# Substitutions in a minibinder against Neolewinella YciE

The site on the ferritin-like metal-binding protein YciE from Neolewinella posed a mixed chemical problem. Its helices and loops placed a few aliphatic side chains among many carboxylates, so a binder had to cover nonpolar surface beside charges that are costly to remove from water.

Target sequence: MKNLQGLLEHQLRDLYSAEGQYAEILPKMVAAASDSKLKAMFTDHLKQTKSQQDRVRQLLEDIDVKPGGVKCEAMAGLIKECQGMIDEDTTAAVKDAGLIAEAQRCEHYEISGYGTATKYAMTLGHDDMVEVLDAILDEESRFDEELNDLAIQEINQKAV

Starting minibinder, 73 residues: DPYAELRRVTLEEAARYYREIAALGQEEGPLLWLEILAERLEKAEDEKKFFRLQRVIERYFERFDRVLAAAAQ

Folding the sequences together gives this model.
Amino acid sequence: MKNLQGLLEHQLRDLYSAEGQYAEILPKMVAAASDSKLKAMFTDHLKQTKSQQDRVRQLLEDIDVKPGGVKCEAMAGLIKECQGMIDEDTTAAVKDAGLIAEAQRCEHYEISGYGTATKYAMTLGHDDMVEVLDAILDEESRFDEELNDLAIQEINQKAV
Amino acid sequence: DPYAELRRVTLEEAARYYREIAALGQEEGPLLWLEILAERLEKAEDEKKFFRLQRVIERYFERFDRVLAAAAQ
Repeated sequence: MKNLQGLLEHQLRDLYSAEGQYAEILPKMVAAASDSKLKAMFTDHLKQTKSQQDRVRQLLEDIDVKPGGVKCEAMAGLIKECQGMIDEDTTAAVKDAGLIAEAQRCEHYEISGYGTATKYAMTLGHDDMVEVLDAILDEESRFDEELNDLAIQEINQKAV
Repeated sequence: DPYAELRRVTLEEAARYYREIAALGQEEGPLLWLEILAERLEKAEDEKKFFRLQRVIERYFERFDRVLAAAAQ
């Protein structure tokens, strides 16, 4: 990797992998959640995650880069922790709080990744890519805020 | 290759934009990318790949037209 373009392409392939892994665990998180609002949020976010992965795939194909072939090891570790929370023997309220915590860690990883990729694309003058990545970043930021609000306002208090 | 003429013209335009913009001493990032995209366009044998790359390159031409217009003022 010799320049910023190579680094941007690597970040996009990493995010493609991350979104795919996240999409695989989200149905399990829906099933493990007890709070109806949390279930709905994970269900809706699965749709967003699949759309985001498809948009990242399109960005890569537009510049003739193969989307697959990179495994995001950071997301793999976070997904393993999501699975651990799913499998833990807890009360329903504790499970919901833990699932939010795991989901927010995934979201902040993605917020960092998309933020970085957006800045690289800006430096490289890829204006259409900046627009797509910035839209995805906003979606991830909004989901994180919604999870945070639900945790603070309803979920965590129940787990006391 | 039914798009050989478009490939040739696009690559010639890319070389022209590269030289003109580089002479301004700015846009180093976009120029790096234009060079890489042009190399990929030259090698693109698939119709979908060709038009996807060509479309992205044309967006850089549009950007560079604005840069050159601003420099002329």

All structures and binding effects here were computed rather than measured. The binder met the target through its second and third helices. Each design was made from, and compared with, the best one so far, called the template.

## R52Q and R63Y

I'd call R52Q with R63Y a heavy loser for predicted binding. In the template, binder Arg52 and Arg63 on helix 3 formed salt bridges with target Glu61 and Asp127, respectively. The neutral replacements left no reliable pose, and their effects could not be separated.

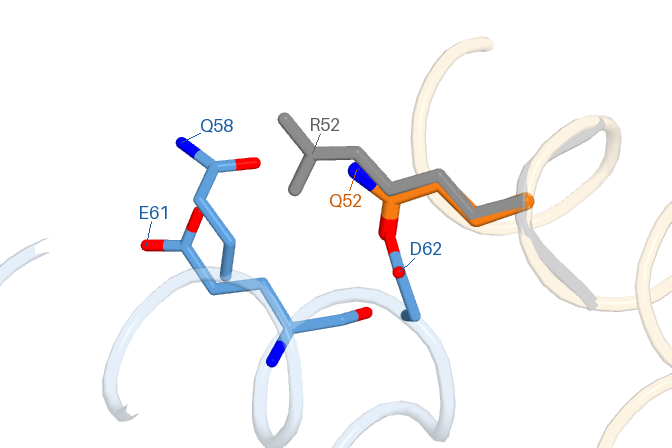
R52Q laid onto the template's pose, with the old side chain gray, the new one orange, and target Gln58, Glu61 and Asp62 blue. Throughout, dashed lines are the polar contacts of just the one model drawn; a bond that most other predictions lack is treated as absent in the text.

## R59Y

Basically, R59Y pushed predicted binding sharply downward. Binder Arg59 on helix 3 had paired with target Asp128, whereas the variant could not be placed with confidence. A neutral aromatic ring was probably a poor partner for that carboxylate.

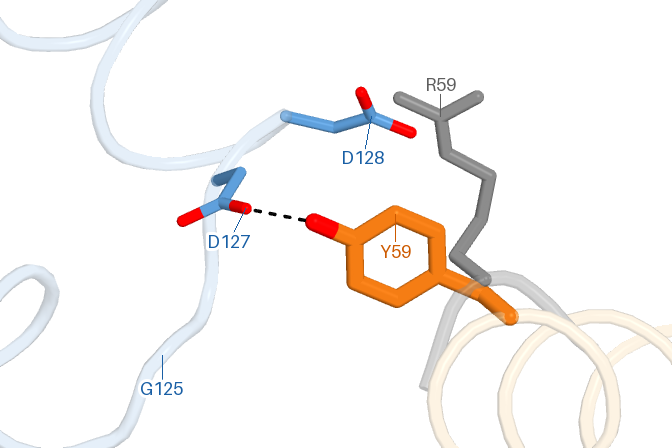
R59Y with target Gly125, Asp127 and Asp128.

## R40I and R63I

According to the prediction, the R40I/R63I variant bound far worse than the template. Binder Arg40 on helix 2 had bridged to target Glu9 and hydrogen-bonded to the backbone of target Ile63, while binder Arg63 paired with target Asp127. Isoleucine can make neither kind of bond, which may explain why no dependable pose emerged.

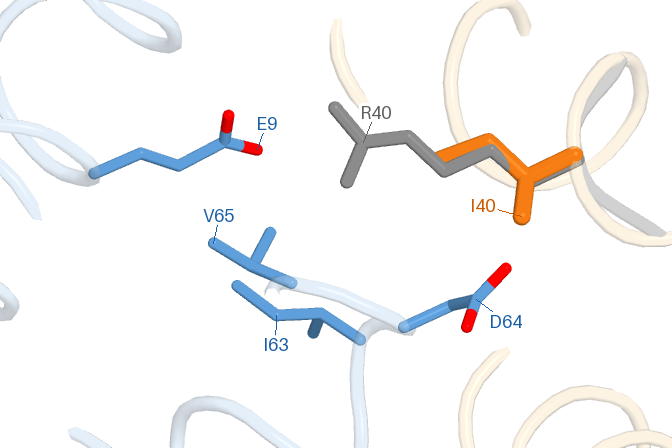
R40I laid onto the template's pose, with target Glu9, Ile63, Asp64 and Val65.

## R52Y

I'd call R52Y a loser by a wide margin for modelled binding. Binder Arg52 had lain against target Glu61 and Asp62, pairing its charge with the former. With tyrosine, the binder's placement became uncertain, perhaps because a rigid, bulky ring fitted this acidic surface badly.

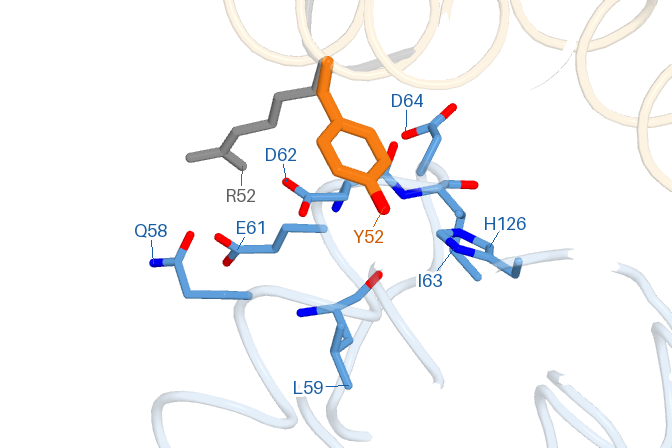
R52Y laid onto the template's pose, with target residues including Glu61, Asp62 and Ile63.

## V56R

Basically, V56R drove computed binding far downward. Binder Val56 on helix 3 had rested against target Asp62, and the variant had no convincing pose. Although the charge looked complementary, arginine may have been too large for this position.

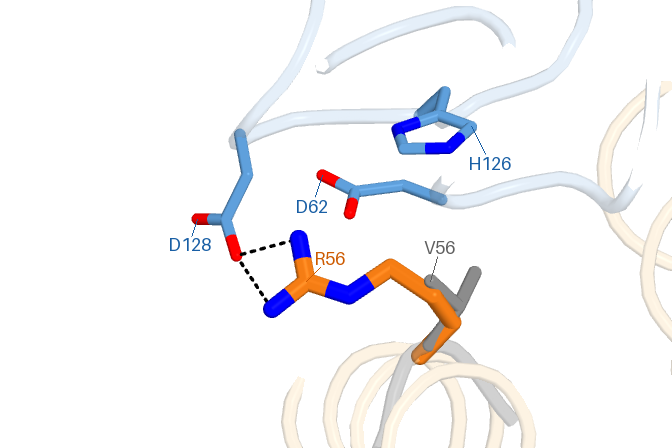
V56R with target Asp62, His126 and Asp128.

## L32I and R63F

The L32I/R63F variant was predicted to bind much worse than the template. Binder Leu32 on helix 2 had contacted target Asn3, and binder Arg63 had paired with target Asp127. No trustworthy pose remained, and either the altered branching or the lost charge could have been responsible.

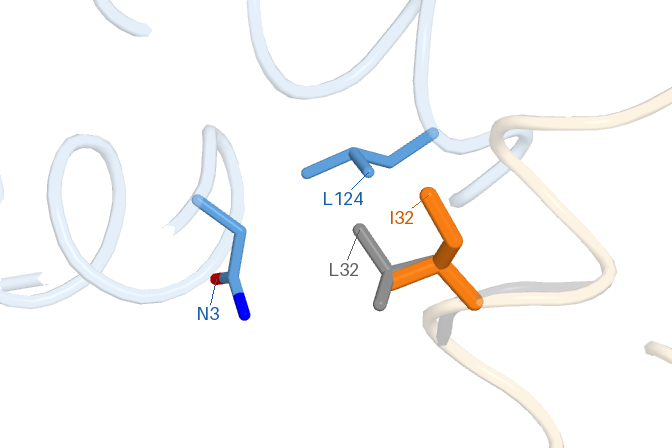
L32I laid onto the template's pose, with target Asn3 and Leu124.

## L53F and R59K

I'd call L53F with R59K a loser for predicted binding. On helix 3, binder Leu53 had covered target Ile63 and Asp64, but phenylalanine retained only Asp64. Binder Lys59 preserved the bridge to target Asp128.

Elsewhere, binder Leu37 lost target Ile63 and binder Arg52 lost target Glu61, although binder Tyr60 gained a hydrogen bond to the backbone of target Gly125. The larger ring may have disturbed the packing, but neither substitution was tested alone.

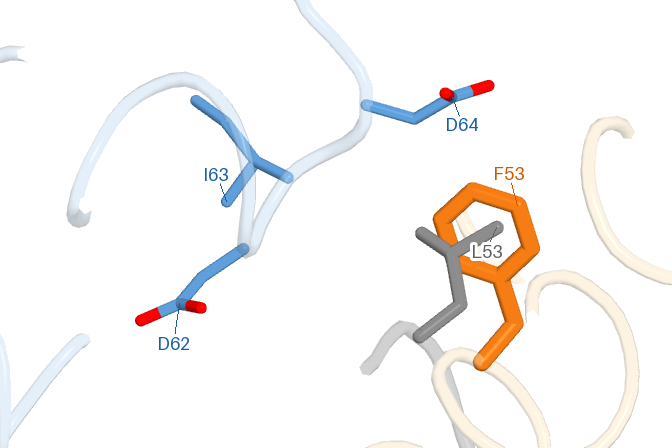
L53F with target Asp62, Ile63 and Asp64.

## V56F

Basically, V56F sent modelled binding steeply downward. Binder Val56 had fitted against target Asp62, while phenylalanine left no reliable pose. Large side chains had now failed here whether charged or nonpolar, suggesting limited room.

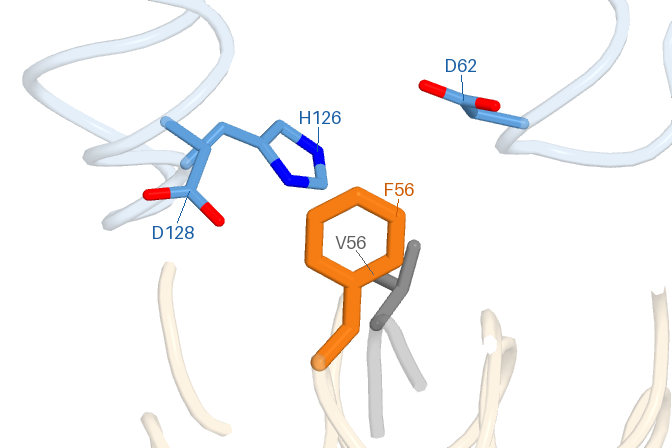
V56F with target Asp62, His126 and Asp128.

## R52N and Y60L

According to the prediction, the R52N/Y60L variant bound better than the template, and it became the new template. Binder Asn52 stayed against target Asp62 but gave up Glu61. On the same helix, binder Tyr60 had hydrogen-bonded to the backbone of target Leu124 and His126 and rested on Gly125, whereas leucine only grazed Gly125.

Binder Val56 gained contact with target Ile63 as binder Leu37 lost it, and binder Arg63 settled against target Gly125. Smaller side chains may have let helix 3 seat better, outweighing the lost polar bonds, though the credit belonged to the pair.

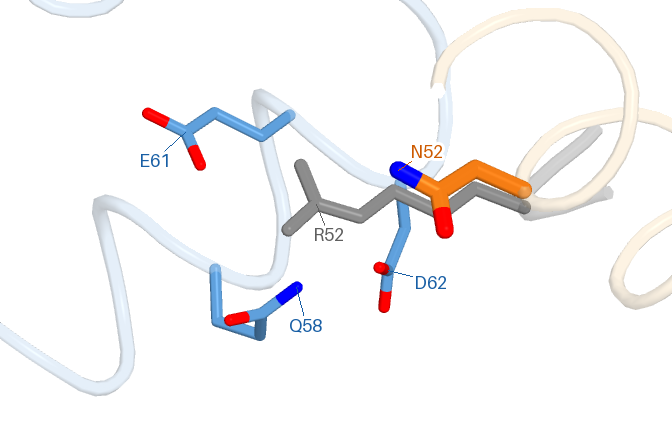
R52N with target Gln58, Glu61 and Asp62.

## L32A and K48Q

I'd call L32A with K48Q a severe loser for computed binding. Alanine lost binder Leu32's contact with target Asn3. Binder Lys48 on helix 3 had only brushed target Glu61, while glutamine hydrogen-bonded to target Asp128 in a shifted pose. Binder Val56 also left target Ile63, so the new bond apparently could not offset the lost packing.

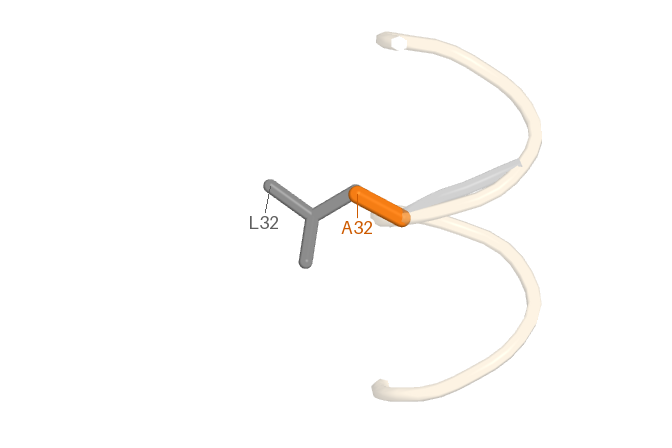
L32A with the old binder laid onto the new pose and no target residue close enough to draw.

## R63T and R66L

Basically, R63T with R66L pushed expected binding far downward. Both binder arginines had reached from helix 3 to form salt bridges with target Asp127. Removing them together probably left that carboxylate without a partner, and the binder could no longer be placed reliably.

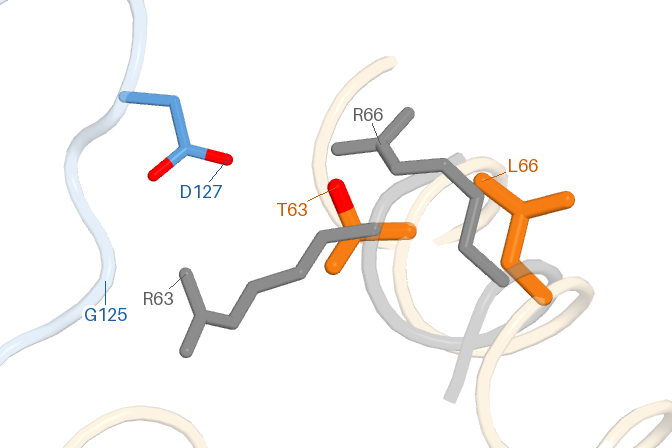
R63T and R66L with target Gly125 and Asp127.

## W33A and E45K

The W33A/E45K variant was predicted to bind far better than the template, and both substitutions were carried forward. Binder Trp33 on helix 2 had pressed against target Gln5, Ile63 and His126, whereas alanine only skimmed Gln5, Leu124 and His126. Binder position 45, in a loop, made no steady target contact before or after.

Binder Pro30 now reached target Gly125, binder Leu37 regained target Ile63, and binder Asn52 hydrogen-bonded to the backbone of target Glu61. Removing the indole may have let its neighbours approach, and the charge reversal may have suited the acidic target, but neither effect was isolated.

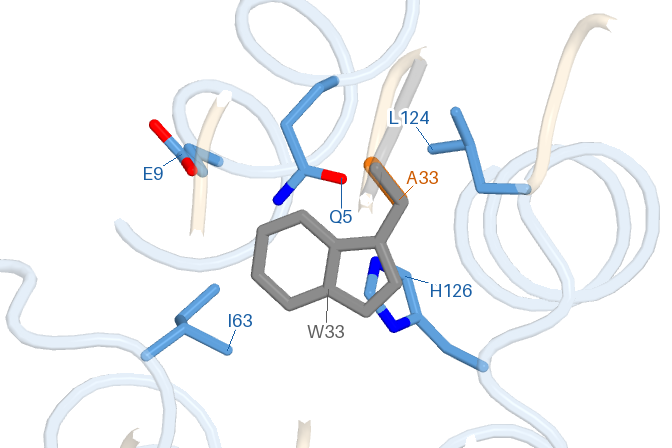
W33A with target Gln5, Glu9, Ile63, Leu124 and His126.

## E62G

I'd call E62G roughly neutral for predicted binding, and it was not kept. Neither glutamate nor glycine at this helix 3 position of the binder made a lasting target contact, consistent with the outcome.

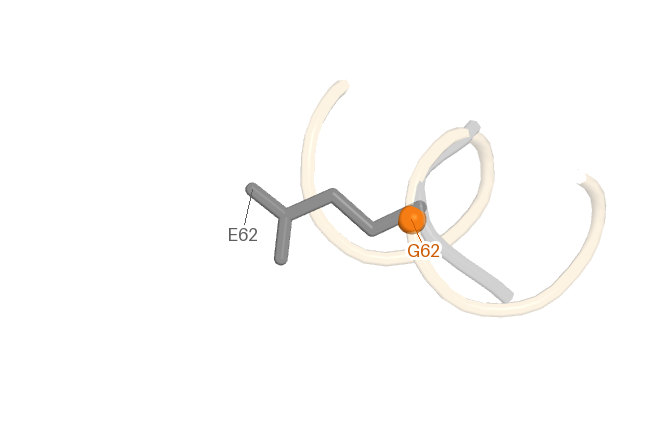
E62G with no target residue close enough to draw.

## L53S and R63K

Basically, L53S with R63K pulled modelled binding sharply downward. Binder Leu53 had covered target Ile63 and Asp64, and binder Arg63 had engaged target Gly125 and Asp127. The variant lacked a dependable pose. Small, polar serine plausibly sacrificed hydrophobic packing, though lysine may also have contributed.

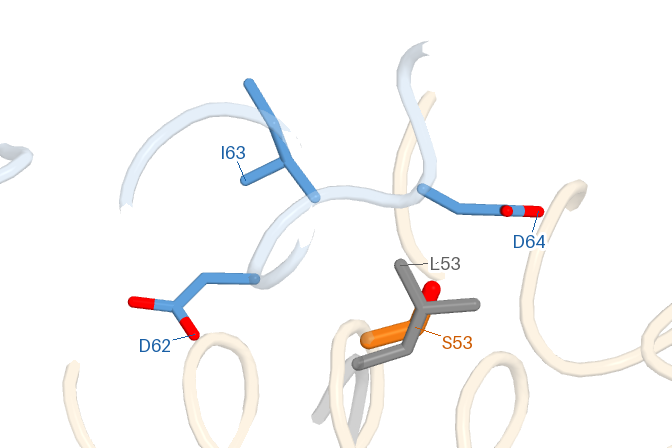
L53S laid onto the template's pose, with target Asp62, Ile63 and Asp64.

## R63Y

According to the prediction, the R63Y variant bound far worse than the template. Binder Arg63 had lain on target Gly125 and bridged to Asp127, while tyrosine scarcely reached either. New contact between binder Leu60 and target Gly125 did not compensate. This single substitution suggested that losing the arginine had also hurt the earlier paired designs.

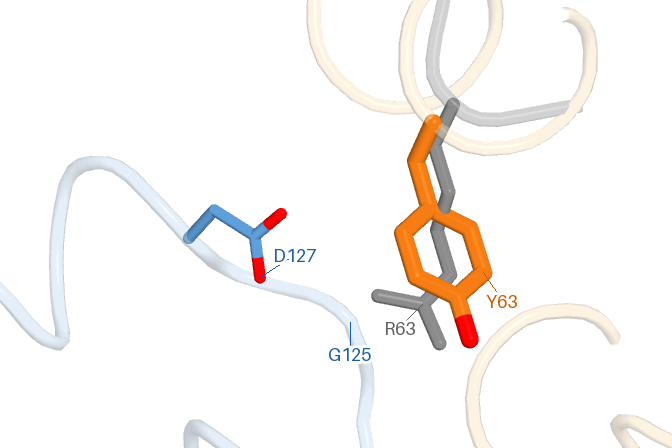
R63Y with target Gly125 and Asp127.

## P30V and R63K

I'd call P30V with R63K a loser for computed binding. On helix 2, binder Val30 kept proline's contacts with target Leu124 and Gly125. Binder Lys63 retained both target Gly125 and the bridge to Asp127, and binder Leu60 gained packing against that glycine. The contacts did not explain the decline.

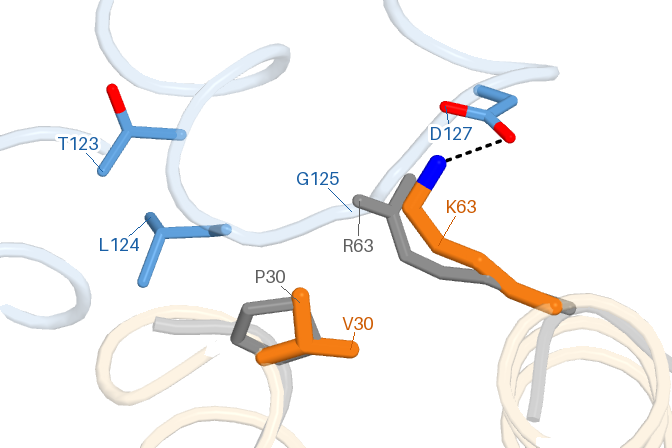
P30V and R63K with target Thr123, Leu124, Gly125 and Asp127.

## E35R

Basically, E35R pushed predicted binding upward, and this design became the template. Binder position 35 on helix 2 had no persistent target contact with either residue. Longer-range attraction to the acidic site was a possible reason, but no direct contact accounted for the gain.

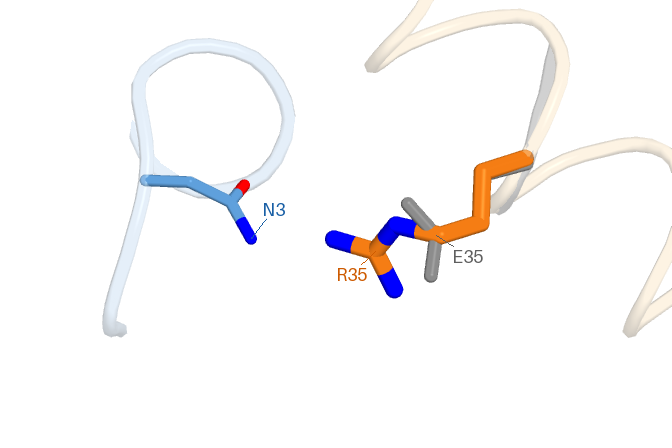
E35R with target Asn3.

## L32V and L37R

The L32V/L37R variant was predicted to bind much worse than the template and was dropped. Binder Leu32 and Leu37 had rested against target Asn3 and Ile63, respectively, and no convincing pose survived their replacement. Valine may have been too short, or arginine may have put a charge against nonpolar surface.

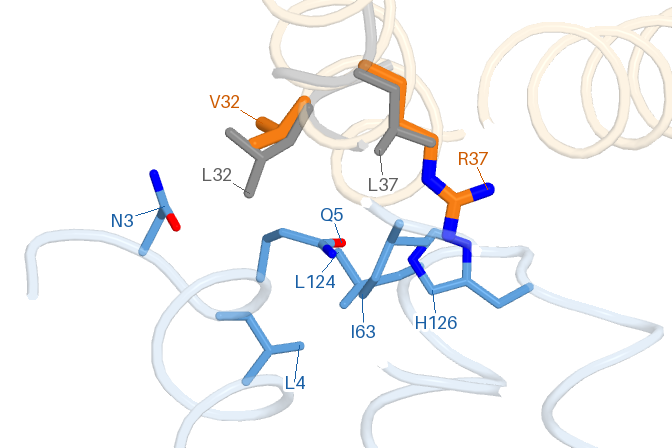
L37R and L32V with target residues including Asn3, Gln5, Ile63 and Leu124.

## What the predictions favored

The best design carried W33A, E35R, E45K, R52N and Y60L. It had a confidently modelled interface and was predicted to bind far better than the start.

Final sequence: DPYAELRRVTLEEAARYYREIAALGQEEGPLLALRILAERLEKAKDEKKFFNLQRVIERLFERFDRVLAAAAQ

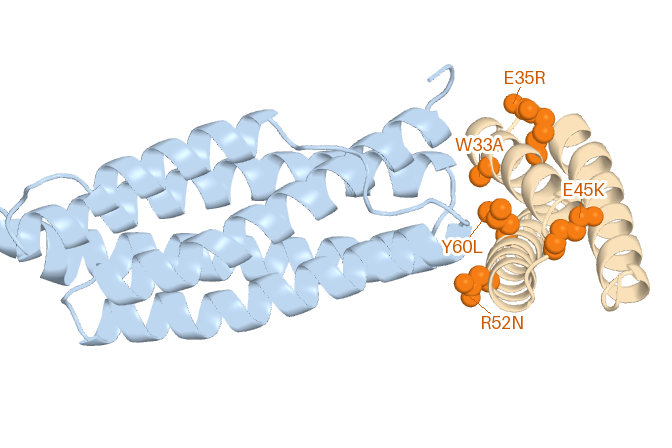
The final complex, with the target pale blue, the binder pale orange, and side chains that differ from the start as orange spheres.

The predictions favored an aliphatic centre surrounded by positive charge. Binder Leu37, Leu53 and Val56 gathered around target Ile63, while binder Pro30, Leu32 and Ile36 met target Leu124, Asn3 and Gln5, respectively. Salt bridges joined binder Arg40 to target Glu9, binder Arg59 to target Asp128, and binder Arg63 and Arg66 to target Asp127. Binder Lys48, Lys49 and Arg55 paired with target Glu61, Asp64 and Asp62, respectively.

The predictions also favored arginine at binder position 35 and, as parts of paired substitutions, lysine at 45 and smaller residues at 33, 52 and 60. They disfavored bulk at binder position 56 and tyrosine at 52, 59 or 63. Paired designs argued less firmly for keeping binder Arg40, Arg66 and the leucines at 32, 37 and 53. Overall, the modelled site preferred modest side chains where the helices approached closely and long, basic ones reaching toward its carboxylates.